Q: The target is the regulatory protein ArsR from Acidithiobacillus ferrivorans: MNNIYGEPGNIPRVAKVIMAVSHPIRYKMICLIGAGDISLMSLTKAVNSSHSNTSQHLILLKNAGLVVIRRIDNRVYCHIADPRILYILSTINNMFAKK

The starting antibody Fv, numbered sequentially along each chain, is: VH: QVQLVQSGAEVKKPGSSVKVSCKASGGTFSLDVFSWVRQAPGQGLEWMGWIEVADGGPNYAQKFQGRVIITADESSNTAYMELNSLKSEDTAVYYCAKRSLGGGDGLPFLLGGAFPIWGQGTMVTVSS VL: DIVLTQTPLSLPVSLGDQASISCRSSQSLLENNYYYYLHWYLQKPGQSPKLLIYKFLDRLSGVPDRFSGSGSGTDFTLKISRVEAEDLGVYFCSQSSSTLTYTFGAGTKLELK

Structure prediction before any mutation:
Amino acid sequence: MNNIYGEPGNIPRVAKVIMAVSHPIRYKMICLIGAGDISLMSLTKAVNSSHSNTSQHLILLKNAGLVVIRRIDNRVYCHIADPRILYILSTINNMFAKK
Amino acid sequence: QVQLVQSGAEVKKPGSSVKVSCKASGGTFSLDVFSWVRQAPGQGLEWMGWIEVADGGPNYAQKFQGRVIITADESSNTAYMELNSLKSEDTAVYYCAKRSLGGGDGLPFLLGGAFPIWGQGTMVTVSS
Amino acid sequence: DIVLTQTPLSLPVSLGDQASISCRSSQSLLENNYYYYLHWYLQKPGQSPKLLIYKFLDRLSGVPDRFSGSGSGTDFTLKISRVEAEDLGVYFCSQSSSTLTYTFGAGTKLELK
């Protein structure tokens, strides 16, 4: 890791990504999506929220570049955009989650 | 603790159908994804399809589209795979496998679609 | 569909040898918002497949550290630093993809010389 602060725009760029995963619902969503491709319907049930609220959170994750959303017929699926985020989540879980 | 127990071996005639069951215990069935994989004698593994229990909509491998029906029953914690219009080349061991979409304290969330839990397999023999 | 090509199909070894098994994907990962995860399974004689390595290089809990995954792009490798008798069997690579598909390689049989 050469320089975490490289170009001047990197601090606000990285901060936006961290903010996108800091919300409890979005953190749970990205962990669930990290288990493999998942439908929006299954994701909604797994986070115990409304379809509308889950969809809004998913769009925030997509706009942060963390997930990709796909439509197949009338179903919506999502997956992790960059698998390296899963290593970061695993590290955070190992450091801070109670065992 | 999490176990998948499949139905027993079956002998079928060509043109008939088979329905294999896969009963899950020790987990949260409603948030599981079940995959069906077969293995012809002396051959490799062949993915047939999967189902998200919460969604109810299966996804099939192209080879099996139109012949396979994959379902899940939350009341019995059982996944099913039905294969129609059987031929001798369908003789194989049929496995169910699962992953969880959630629950637990561990990192299985981060498996990237891998299947850590497998049933014992069900031998289906298609002969006249 | 993605084809996974494993080499070799049969790998004779002596116990204590280093073993290396290759898996090549017909398509590059992360192409046009299209990606795969690559996994490794071991099937011992008379048993169901068992997951060893997921997402390229991550070992499942309980898998010995003599197993390691590596690779990128289209070329992936499973290495066993010192083969033990319990490691014998057929190794399958598999992929899970953003197209909701799952495929297996043909397998590599690790067997004694």

A: All structures and binding outcomes here are computed, not measured.

Q: The first round is light-chain p.Leu100Gly, in CDR-L3. The leucine rests against target Asp37, Ile72 and Tyr77. What happens?

A: The edit is predicted to be neutral, so the starting design remains the template. Glycine only grazes Asp37, suggesting that the leucine's packing contributes little.

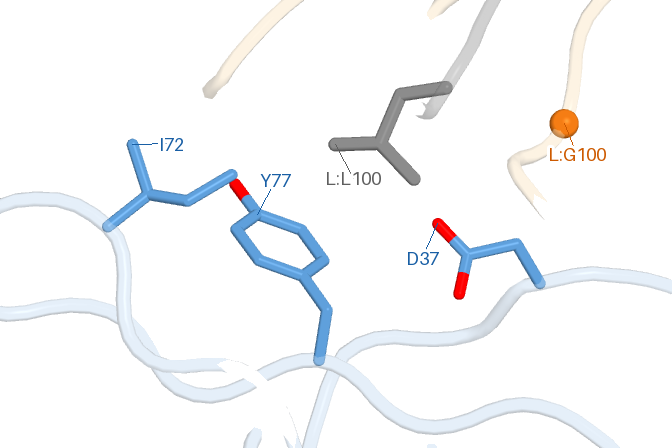
Light-chain p.Leu100Gly near target Asp37, Ile72 and Tyr77, with the old side chain gray, the new orange and target residues blue. These views use one predicted model apiece and draw its polar contacts as dashes; a bond that most other predictions lack is treated as absent in the text.

Q: And light-chain p.Tyr35Trp, in CDR-L1? The tyrosine contacts target His79 and Ile80, hydrogen-bonding to the Ile80 backbone.

A: It is predicted to be harmless, but is not kept. Tryptophan loses the bond and merely brushes both residues, so those contacts seem dispensable.

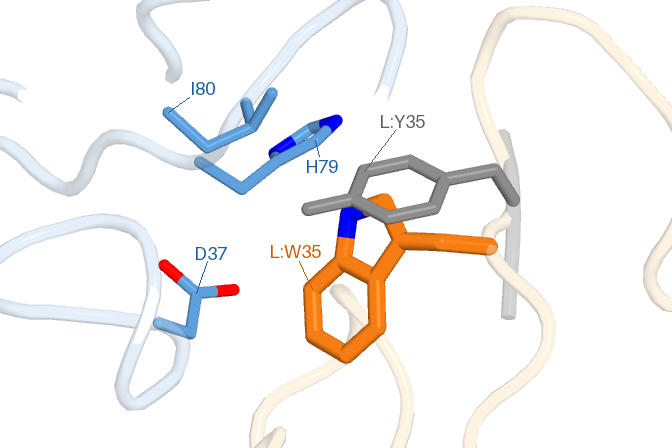
Light-chain p.Tyr35Trp with target Asp37, His79 and Ile80.

Q: What about heavy-chain p.Ala54Leu, in CDR-H2? Alanine touches target Ser42 and Lys45, and its backbone bonds to Lys45.

A: This outperforms in silico and becomes the template. Leucine keeps the bond and lies against Ser42 and Ala46, probably covering more of that helix with nonpolar surface. Heavy-chain Asp55 also gains a hydrogen bond to target Ser39, though some packing elsewhere is lost.

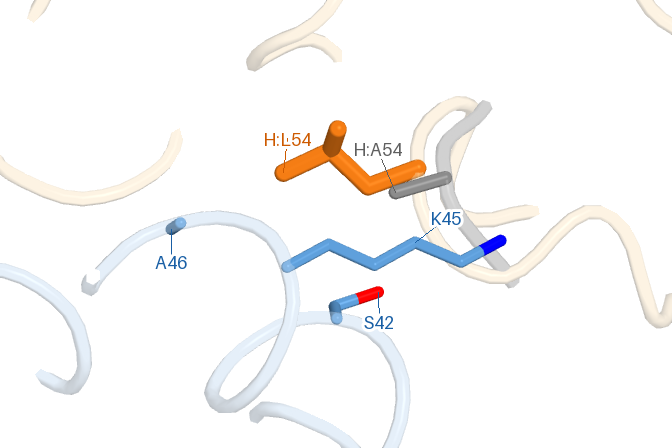
Heavy-chain p.Ala54Leu with target Ser42, Lys45 and Ala46.

Q: Light-chain Ser97, in CDR-L3, bonds through its backbone to target Arg70. How does p.Ser97Phe fare?

A: It is predicted to be neutral, and serine stays. The bond disappears and the ring only skims target His79. New CDR-L1 contacts with target Ala81 and Arg84 may offset the loss.

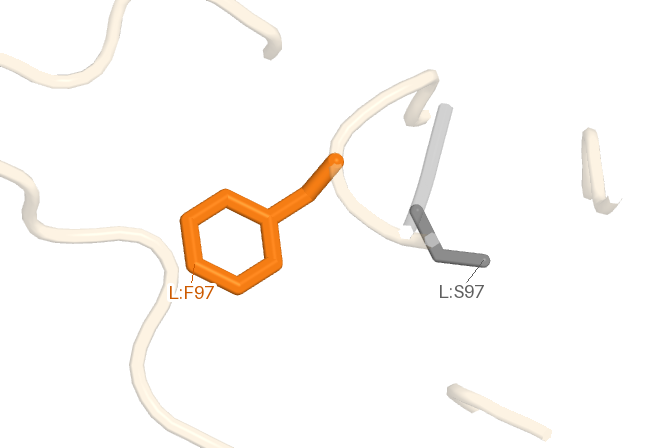
Light-chain p.Ser97Phe, with the old binder laid onto the new pose and no target residue close enough to draw.

Q: Next is heavy-chain p.Glu52Asp, in CDR-H2. Glutamate touches target Ile38 and hydrogen-bonds to Ser42 and to Ser39's side chain and backbone.

A: The edit is predicted to be harmful and is dropped. Aspartate holds only Ser42. It has the same charge but is one carbon shorter, probably too short to span both serines.

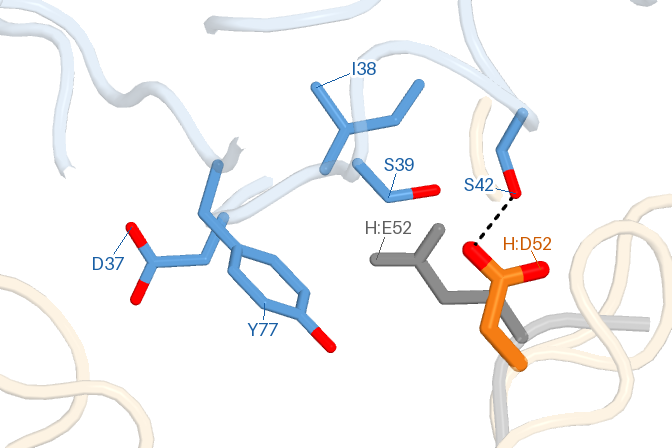
Heavy-chain p.Glu52Asp with target Asp37, Ile38, Ser39, Ser42 and Tyr77.

Q: What does light-chain p.Ser98Val do? This CDR-L3 serine sits against target Arg70.

A: It is predicted to be beneficial and joins the template. Valine hardly meets Arg70, so direct contact does not explain the gain. A small nonpolar residue may help indirectly, as heavy-chain Phe109 regains target Cys31 and light-chain Tyr36 reaches target Pro83.

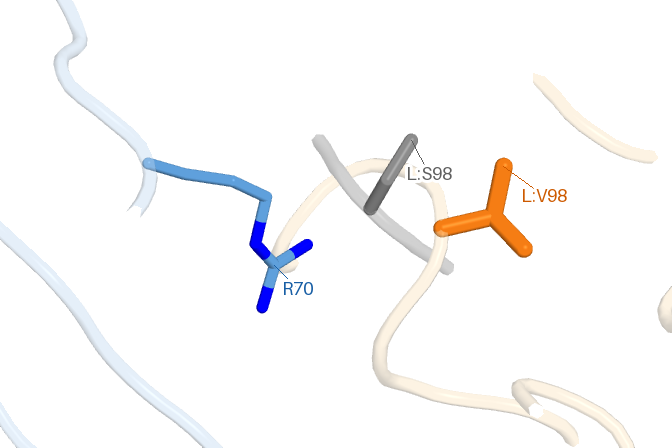
Light-chain p.Ser98Val beside target Arg70.

Q: And heavy-chain p.Glu52Met, replacing the glutamate bonded to target Ser39 and Ser42?

A: It underperforms in silico, so glutamate stays. Methionine lies along target Ile38, Ser39 and Ser42 without hydrogen bonds. Together with the aspartate result, this suggests the site needs both reach and a polar tip.

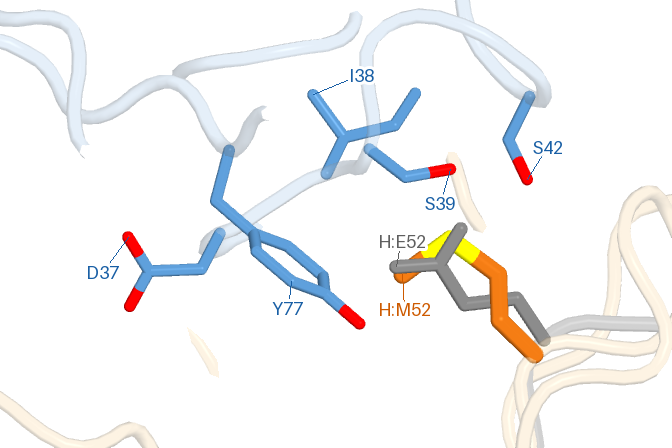
Heavy-chain p.Glu52Met with target Asp37, Ile38, Ser39, Ser42 and Tyr77.

Q: In CDR-H3, heavy-chain Leu110 only brushes target Gly34 and Leu86. What comes of p.Leu110Asp?

A: It is predicted to be helpful and enters the template. Aspartate settles against Leu86, while light-chain Tyr34 and Tyr35 gain target Val68 and Asp82, respectively. The aspartate forms no salt bridge with the target, so any benefit from its charge is conjecture.

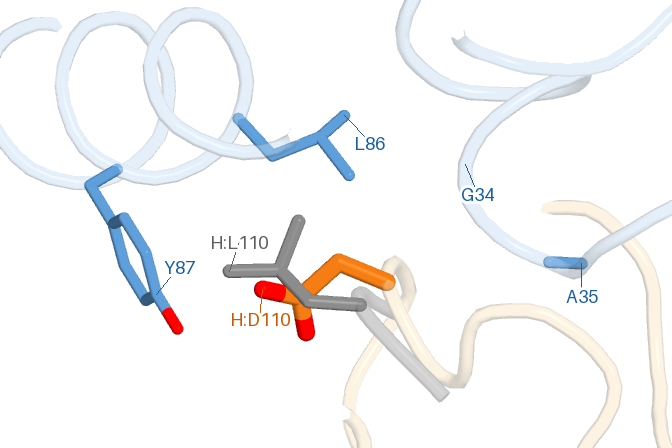
Heavy-chain p.Leu110Asp with target Gly34, Ala35, Leu86 and Tyr87.

Q: What if heavy-chain p.Asp110Gly removes that side chain from target Leu86?

A: That is predicted to be deleterious, and is discarded. Glycine just skims target Gly34 and Ala35, and neighboring heavy-chain Leu111 loses its backbone bond to Gly34. The loop may become too flexible.

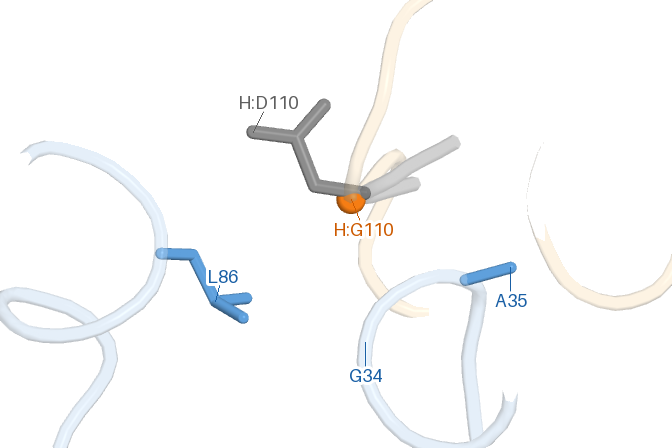
Heavy-chain p.Asp110Gly with target Gly34, Ala35 and Leu86.

Q: Light-chain Val98 lies against target Arg70 in this template. How does p.Val98Ala compare?

A: It is predicted to be neutral, and valine is retained. Alanine bonds to Arg70 through its backbone. Either small nonpolar residue seems to suffice.

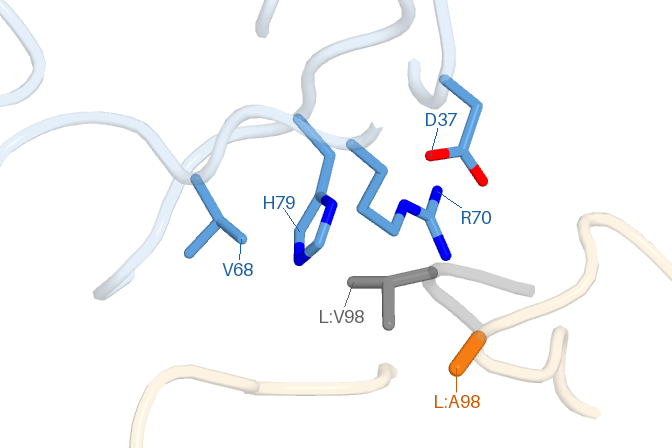
Light-chain p.Val98Ala with target Asp37, Val68, Arg70 and His79.

Q: Now heavy-chain p.Asp110Ser, again replacing the aspartate beside target Leu86?

A: Serine underperforms in silico and is rejected. It still touches Leu86, so that contact alone apparently cannot account for aspartate's advantage.

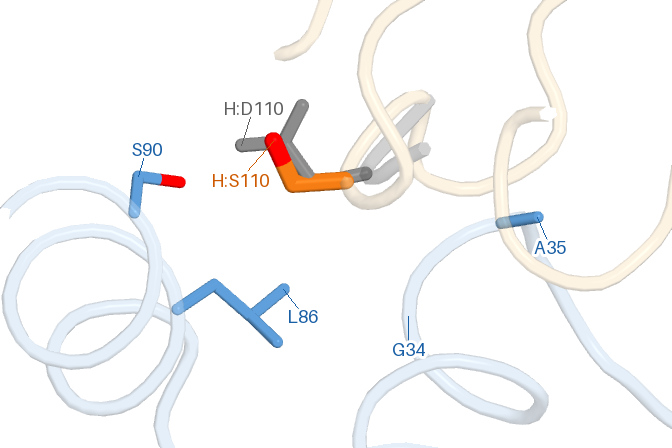
Heavy-chain p.Asp110Ser with target Gly34, Ala35, Leu86 and Ser90.

Q: Light-chain Tyr37, in CDR-L1, rests on target Pro83 and hydrogen-bonds to the Ile80 backbone. What about p.Tyr37Glu?

A: It is predicted to be very harmful, so tyrosine stays. Glutamate finds no stable contact, the pose shifts, and heavy-chain Arg99 loses target Ala35. Aromatic rings pack well against proline, and a carboxylate can neither replace that surface nor normally donate a hydrogen bond, which probably explains the loss.

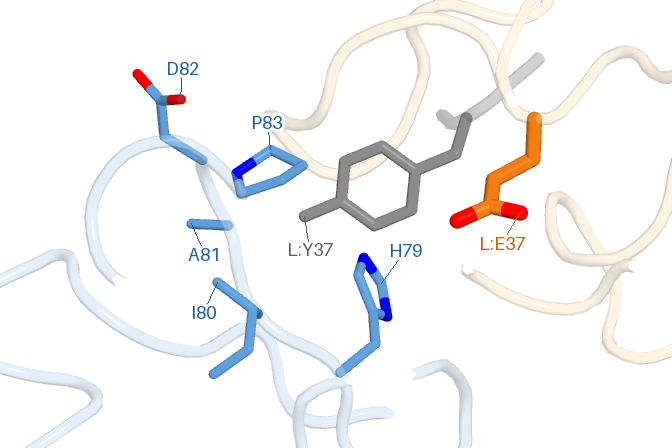
Light-chain p.Tyr37Glu with target His79, Ile80, Ala81, Asp82 and Pro83.

Q: This round is heavy-chain p.Asp55Lys, in CDR-H2. Aspartate forms a salt bridge with target Arg75, touches Met41, and bonds to Ser39 and, through its backbone, Ser42.

A: It underperforms badly in silico and is dropped. No reliable pose emerges, so new contacts cannot be read. Reversing the charge likely turns attraction to Arg75 into repulsion.

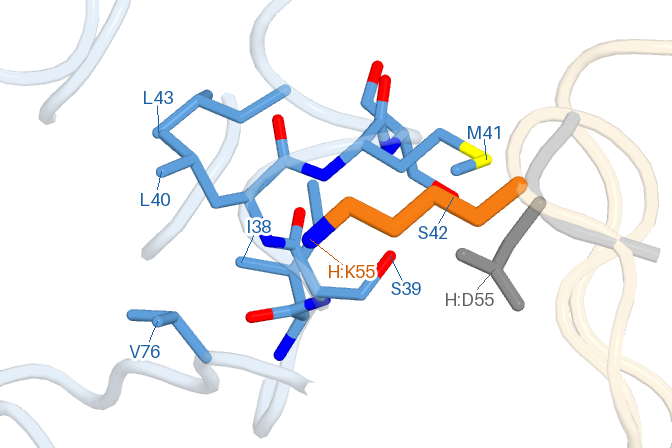
Heavy-chain p.Asp55Lys laid onto the earlier design's pose, with target Ile38, Ser39, Leu40, Met41, Ser42, Leu43 and Val76.

Q: Heavy-chain Leu111, in CDR-H3, makes a backbone-to-backbone bond with target Gly34. And p.Leu111Asp?

A: It is predicted to be strongly deleterious and is not kept. The model cannot place the antibody with confidence. A backbone bond does not require leucine, so the contacts leave this unexplained; perhaps the nonpolar side chain supports the loop's shape.

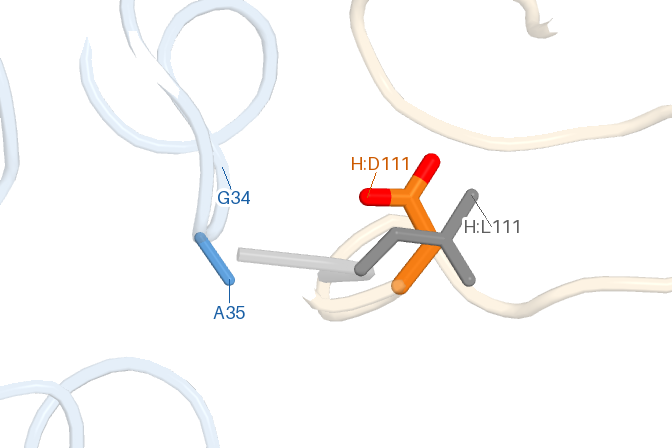
Heavy-chain p.Leu111Asp near target Gly34 and Ala35.

Q: What about heavy-chain p.Asp110Asn, swapping the carboxylate beside target Leu86 for an amide?

A: This is predicted to be very harmful, so aspartate remains. Asparagine keeps Leu86 and even adds a hydrogen bond to target Ser90. Aspartate's lead over leucine, glycine, serine and its own uncharged counterpart points to the negative charge, though the contacts do not show why.

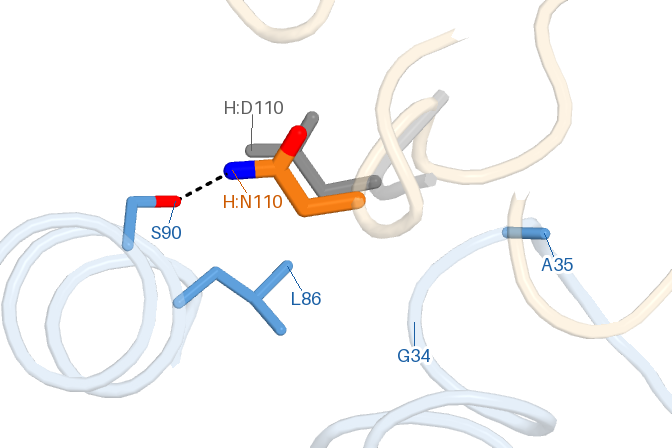
Heavy-chain p.Asp110Asn with target Gly34, Ala35, Leu86 and Ser90.

Q: Heavy-chain Phe109, in CDR-H3, nestles against target Cys31, Leu86 and Ser90, with a backbone bond to Ala35. How does p.Phe109Leu do?

A: It underperforms sharply in silico and is discarded. Leucine keeps only Cys31 and the Ala35 bond, while heavy-chain Leu111 and Gly112 lose their bonds to target Gly34. The larger ring probably bridges the two helices and steadies the loop.

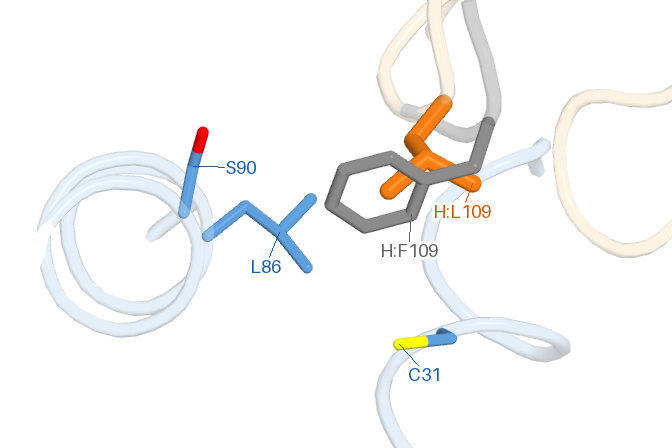
Heavy-chain p.Phe109Leu with target Cys31, Leu86 and Ser90.

Q: And heavy-chain p.Leu101Val, where the CDR-H3 leucine leans on target Ile38?

A: It is predicted to be harmful, and leucine stays. Valine keeps Ile38 and adds target Leu32, so lost contact is not the explanation. Branching close to the backbone may suit this loop less well.

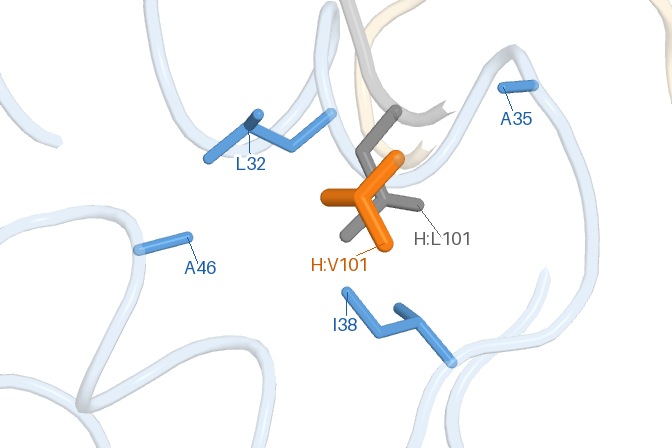
Heavy-chain p.Leu101Val with target Leu32, Ala35, Ile38 and Ala46.

Q: Which design is best overall?

A: The template carrying heavy-chain p.Ala54Leu and p.Leu110Asp with light-chain p.Ser98Val. It far outperforms the start in silico, with a confidently modelled interface: VH: QVQLVQSGAEVKKPGSSVKVSCKASGGTFSLDVFSWVRQAPGQGLEWMGWIEVLDGGPNYAQKFQGRVIITADESSNTAYMELNSLKSEDTAVYYCAKRSLGGGDGLPFDLGGAFPIWGQGTMVTVSS VL: DIVLTQTPLSLPVSLGDQASISCRSSQSLLENNYYYYLHWYLQKPGQSPKLLIYKFLDRLSGVPDRFSGSGSGTDFTLKISRVEAEDLGVYFCSQSSVTLTYTFGAGTKLELK

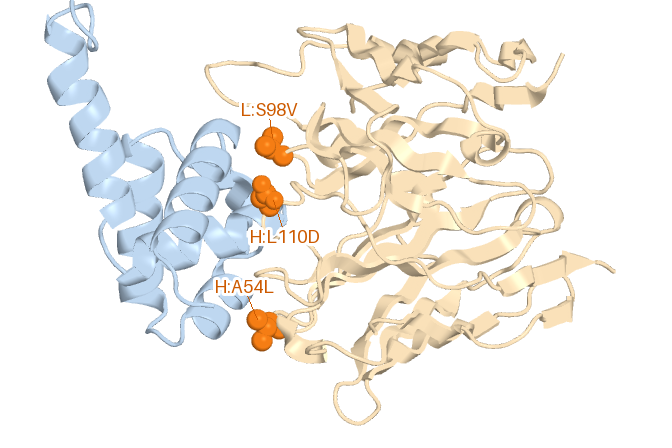
The final complex, with the target pale blue, the binder pale orange and side chains that differ from the start as orange spheres.

Q: What does this target want from a binder?

A: In heavy-chain CDR-H2, the predictions favor glutamate at 52 reaching target Ser39 and Ser42, leucine at 54 against the adjoining helix, and aspartate at 55 paired with target Arg75. In CDR-H3, whose backbone bonds to target Gly34 and Ala35, they favor an aromatic ring at 109, aspartate at 110, and leucines at 101 and 111.

On the light chain, they favor tyrosine at 37 against target Pro83 and a small nonpolar residue at 98. Positions 35, 97 and 100 tolerate the edits tried.

They argue against shortening heavy-chain Glu52 or making it nonpolar, reversing the charge at 55, shrinking 101 or 109, neutralizing 110, and placing an acid at heavy-chain 111 or light-chain 37.